User: The target is a DUF4286 domain-containing protein with this sequence: MILYNVTVNIDMMVEEEWINWMKATHIPNVMATGLFTDNKFYKLLHESEDGGVNYSVQYFAEDIQKIHDYQENHAPALQEEVREKFEGRFVTFRSVLELVP

The starting minibinder is: NELEKRKKFLKRLAEAFKPIFNELSKLMGVRIVIKKIKVEFEGDKVTFIIEYKKDGKKLRVLRAKTPIYQPPDMYVEGGKIHFKGAEQTETEQ

Where do they meet?

Reply: The binder's first helix lies across the target's sheet, covering target residues such as L3, T7, V91, F93 and L97. The binder's fourth strand pairs with the backbone of target R94 and V96. All structures and effects on binding described here are computed predictions, not laboratory measurements.

User: Will the target be bound less tightly after the binder mutation D73F?

Reply: No, far more tightly, the prediction says. On the fourth strand, D73 forms a salt bridge with target R94. Phenylalanine gives that up but rests against target Y4, Q71, R94 and V96, and binder Y75 now reaches target I64. This patch seems to prefer a nonpolar side chain to an acid. The variant becomes the running best.

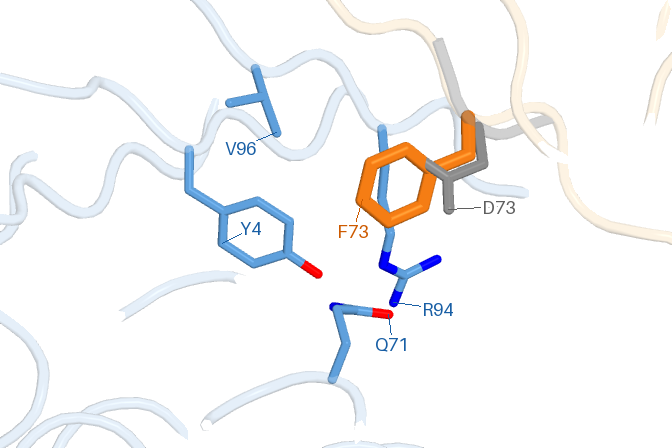
D73F is shown with the old side chain in gray, the new one in orange, and target Y4, Q71, R94 and V96 in blue. The close-ups each come from a single predicted structure, whose polar contacts are dashed; some don't hold up in repeat predictions, and the text doesn't count them.

User: Would the F73L variant bind more weakly than the running best, or more strongly?

Reply: Probably neither; predicted binding is roughly equal. Leucine keeps only the contact with target R94. The ring's wider reach may therefore matter less than having a hydrophobic residue in place of aspartate. F73 stays.

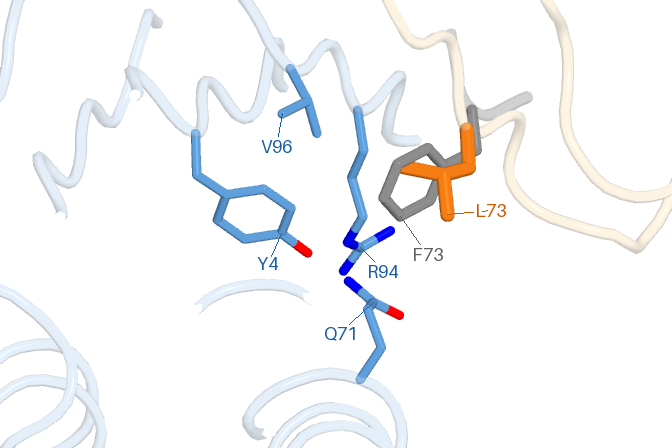
F73L is shown with target Y4, Q71, R94 and V96.

User: Does S25Y improve recognition of the target?

Reply: No, predicted recognition worsens greatly. S25, in the first helix, only grazes target L97. The tyrosine variant cannot be placed reliably on the target, so there are no new contacts to interpret, though the ring may simply be too bulky. S25 is kept.

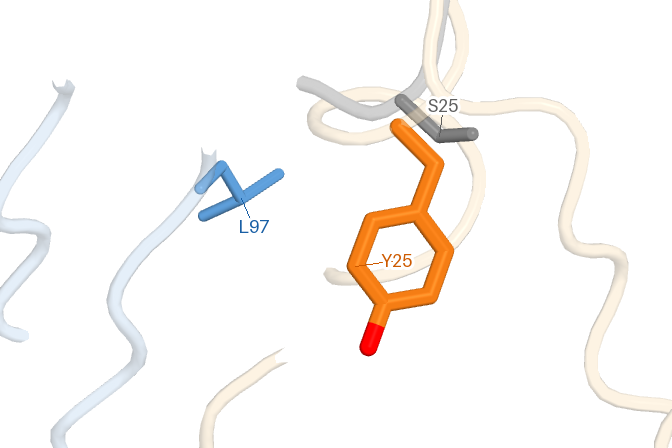
S25Y is shown beside target L97.

User: Is R12M harmful or helpful?

Reply: Harmful, by the prediction. From the helix, R12 makes a salt bridge with target loop residue D50 and a hydrogen bond to its backbone. Methionine makes neither and merely brushes target N9 and S48, suggesting a poor match for these polar surroundings. R12 remains.

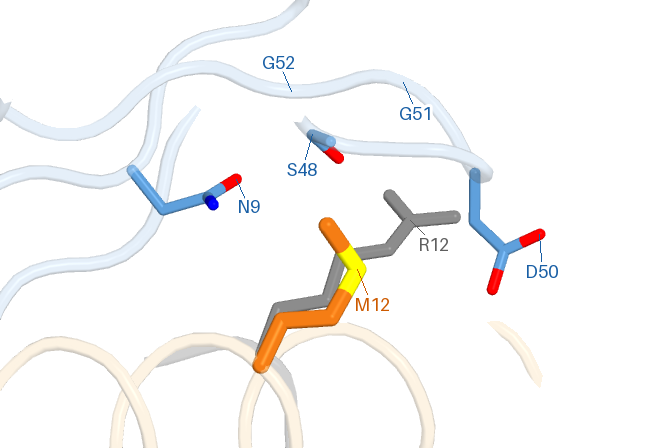
R12M is shown with target N9, S48 and D50.

User: Will the target be held less tightly after M28R?

Reply: Yes, far less tightly, as modelled. M28, at the end of the helix, nestles among target M1, L3, L97 and L99, with a backbone hydrogen bond to target V100. No dependable bound arrangement emerges with arginine, plausibly because a charge is costly to bury among nonpolar side chains. The mutation is dropped.

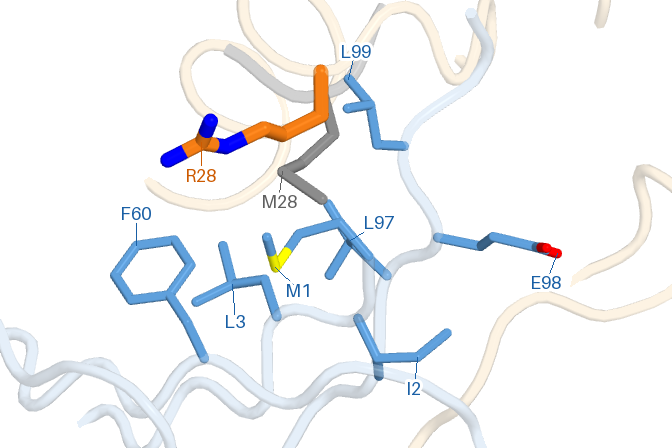
M28R is shown among target M1, L3, L97 and L99.

User: Would F9R make binding weaker or stronger than in the running best?

Reply: Stronger is the expectation. Early in the helix, F9 lies against target R89 and V91. Arginine keeps those partners, adds target F90 and forms a salt bridge with target D11, although binder K5 loses its hydrogen bond to target G88. A polar side chain may suit this charged rim better than an aromatic ring. R9 joins F73 in the running best.

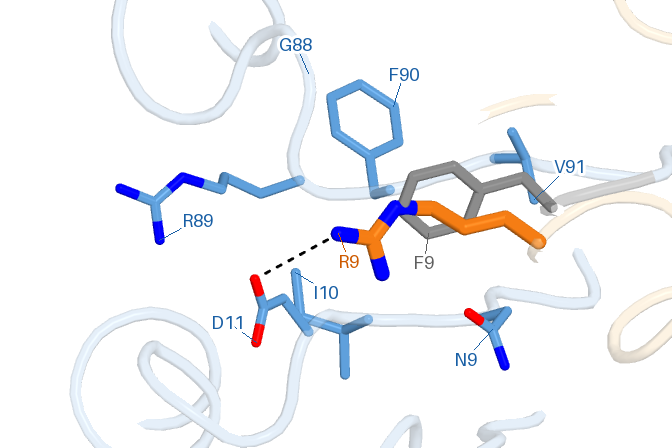
F9R is shown with target D11, R89, F90 and V91.

User: Does P71D confer better recognition?

Reply: No; computed recognition is essentially unaffected. P71, in the loop before the fourth strand, hardly meets target T92 and R94. Aspartate hydrogen-bonds to both the backbone and side chain of target T92, perhaps only repaying the cost of shedding water. Proline stays.

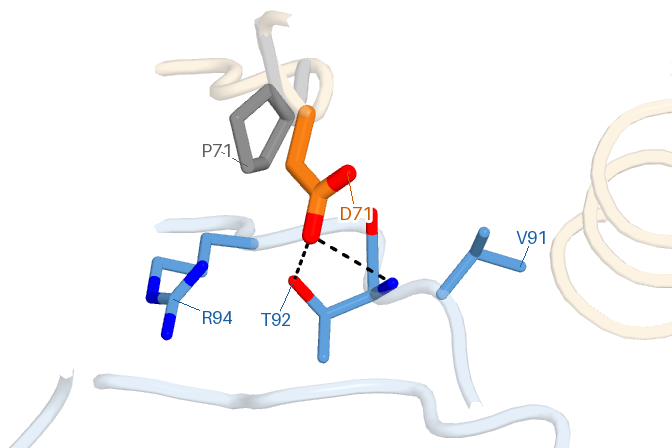
P71D is shown near target V91, T92 and R94.

User: Does L10I hurt or help?

Reply: Neither, according to the prediction. Helix residue L10 leans on target V91, whereas isoleucine scarcely reaches it, so that contact appears to contribute little. L10 is retained.

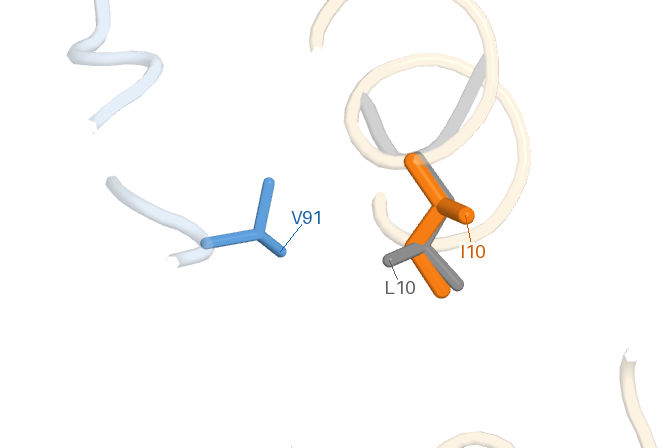
L10I is shown beside target V91.

User: Will P19I loosen the hold on the target?

Reply: No, it is predicted to tighten it. P19 sits mid-helix and only skims target L44, while isoleucine settles against target L44 and H46. Replacing proline also restores a backbone NH, so added nonpolar contact and a steadier helix could both contribute. I19 is carried forward with R9 and F73.

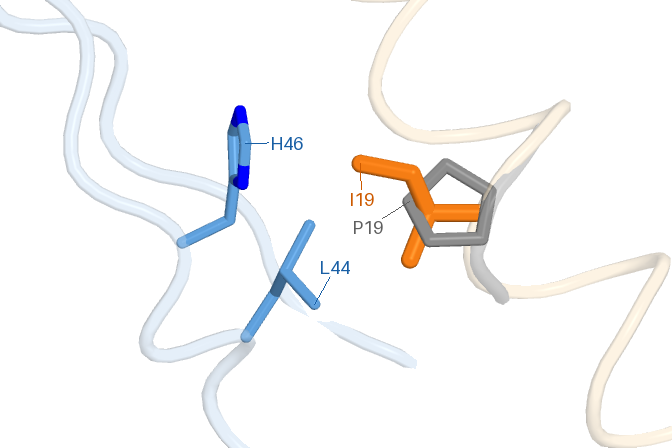
P19I is shown with target L44 and H46.

User: Would the I20R variant be a weaker or stronger binder than this running best?

Reply: Weaker, as computed. I20 extends from the helix onto target T7, L44 and S56. Arginine gains a hydrogen bond to S56 but loses T7, and binder I19 parts from target L44. The new bond seems not to make up for disturbed packing and a charge against the sheet. I20 stays.

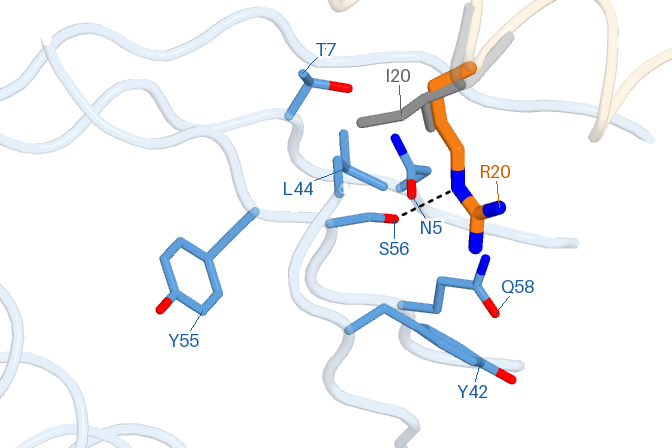
I20R is shown with target T7, L44 and S56.

User: Is the target recognized better with R9N?

Reply: No; predicted recognition is about the same. Asparagine touches only target V91 and gives up the salt bridge with target D11. That bridge thus looks dispensable, and the earlier gain may owe more to replacing phenylalanine with something polar. The running best keeps R9.

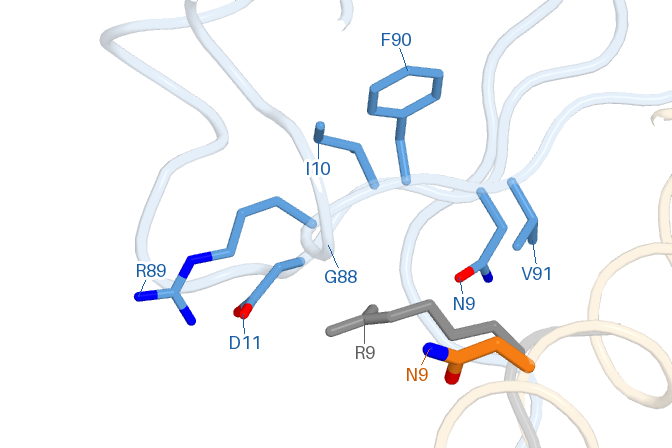
R9N is shown with target D11, R89, F90 and V91.

User: With I19 now in the binder, is P71D harmful or helpful?

Reply: Neither, in the modelled complex. Aspartate again turns proline's faint contact with target T92 into hydrogen bonds, again without a net benefit. P71 remains.

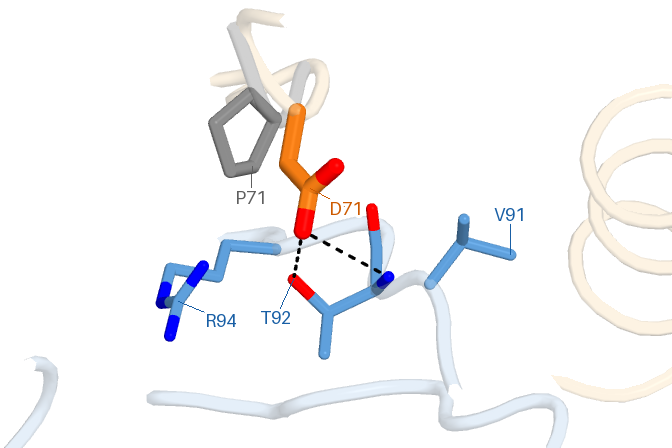
P71D is shown with target V91, T92 and R94.

User: Will the target be bound less tightly after L10V?

Reply: No, about equally tightly, by prediction. The shorter valine largely withdraws from target V91, as isoleucine does, which supports the idea that leucine's contact is optional. The running best is unchanged.

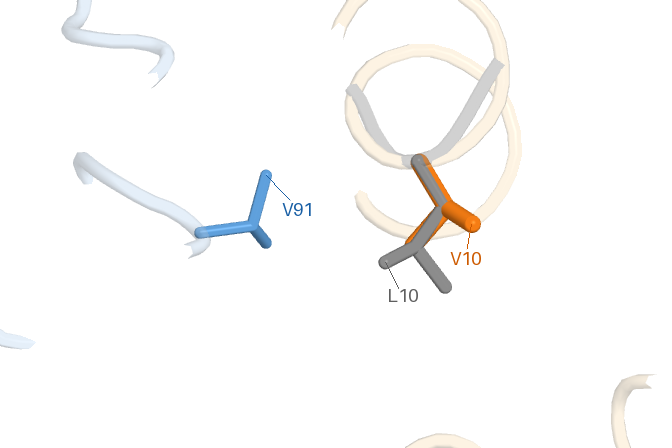
L10V is shown next to target V91.

User: Would V76I weaken or strengthen binding?

Reply: Probably neither; expected affinity is roughly equal. At this position on the fourth strand, valine and isoleucine make the same backbone hydrogen bond with target V96, and the extra carbon finds no new partner. V76 is kept.

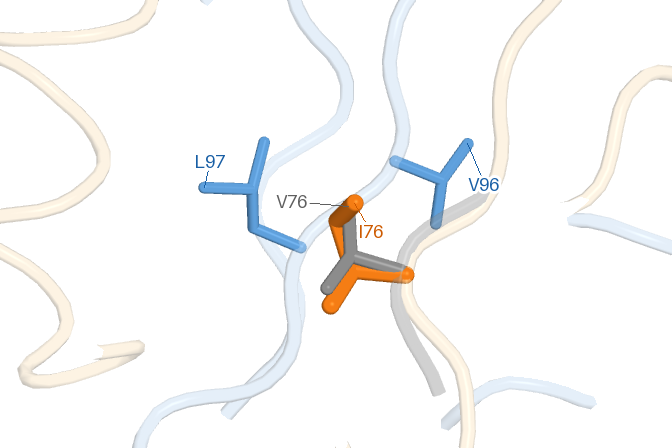
V76I is shown with target V96 and L97.

User: Does R12S bring improved recognition?

Reply: No; modelled recognition is much the same. Serine loses arginine's hold on target D50 but hydrogen-bonds to target N9, S48 and N54. These bonds may compensate in a way methionine cannot, suggesting that hydrogen bonding matters more here than charge or length. R12 stays.

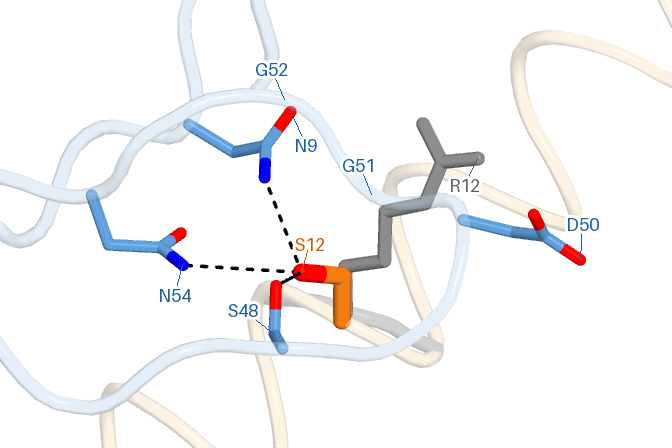
R12S is shown with target N9, S48, D50 and N54.

User: Is P71N harmful or helpful?

Reply: Neither, the prediction suggests. Where proline makes only glancing contact, asparagine hydrogen-bonds to the backbone and side chain of target T92. A neutral partner for T92 appears to offer no more than a charged one, and P71 is retained.

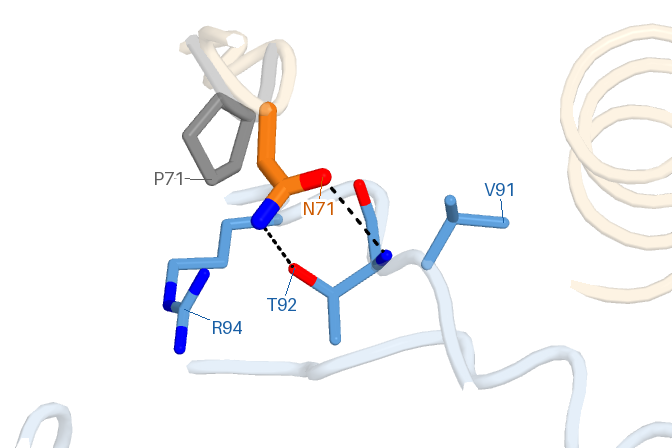
P71N is shown near target V91, T92 and R94.

User: Which design is best overall?

Reply: The variant carrying F9R, P19I and D73F, which is predicted to bind far better than the start, with a confidently modelled interface. Its sequence is: NELEKRKKRLKRLAEAFKIIFNELSKLMGVRIVIKKIKVEFEGDKVTFIIEYKKDGKKLRVLRAKTPIYQPPFMYVEGGKIHFKGAEQTETEQ

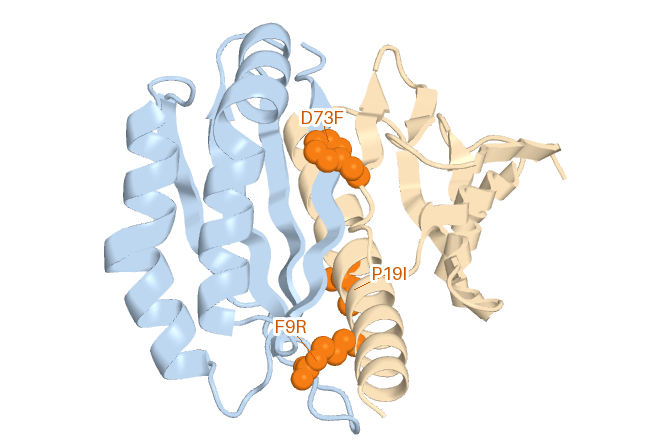
The whole final complex is shown with the target in pale blue, the binder in pale orange, and the side chains from F9R, P19I and D73F as orange spheres.

User: What does this target want from a binder?

Reply: The predictions favor a hydrophobic helix face on the target's sheet, built from binder L13, F17, I20, F21, L24 and M28, together with backbone pairing from binder P72, M74 and V76 to target R94 and V96. Binder position 73 does best with a hydrophobic residue, either phenylalanine or leucine, and position 19 prefers isoleucine to proline.

Toward the target's polar loops, they favor polar side chains on the binder: arginine or asparagine at 9, and a hydrogen-bonding residue such as arginine or serine at 12. Binder positions 10 and 76 tolerate the aliphatic swaps tried, and added hydrogen bonds from 71 bring no computed gain.

They weigh against arginine at binder positions 20 and 28, a bulky tyrosine at 25 and methionine at 12, and against keeping aspartate at 73 just for its salt bridge.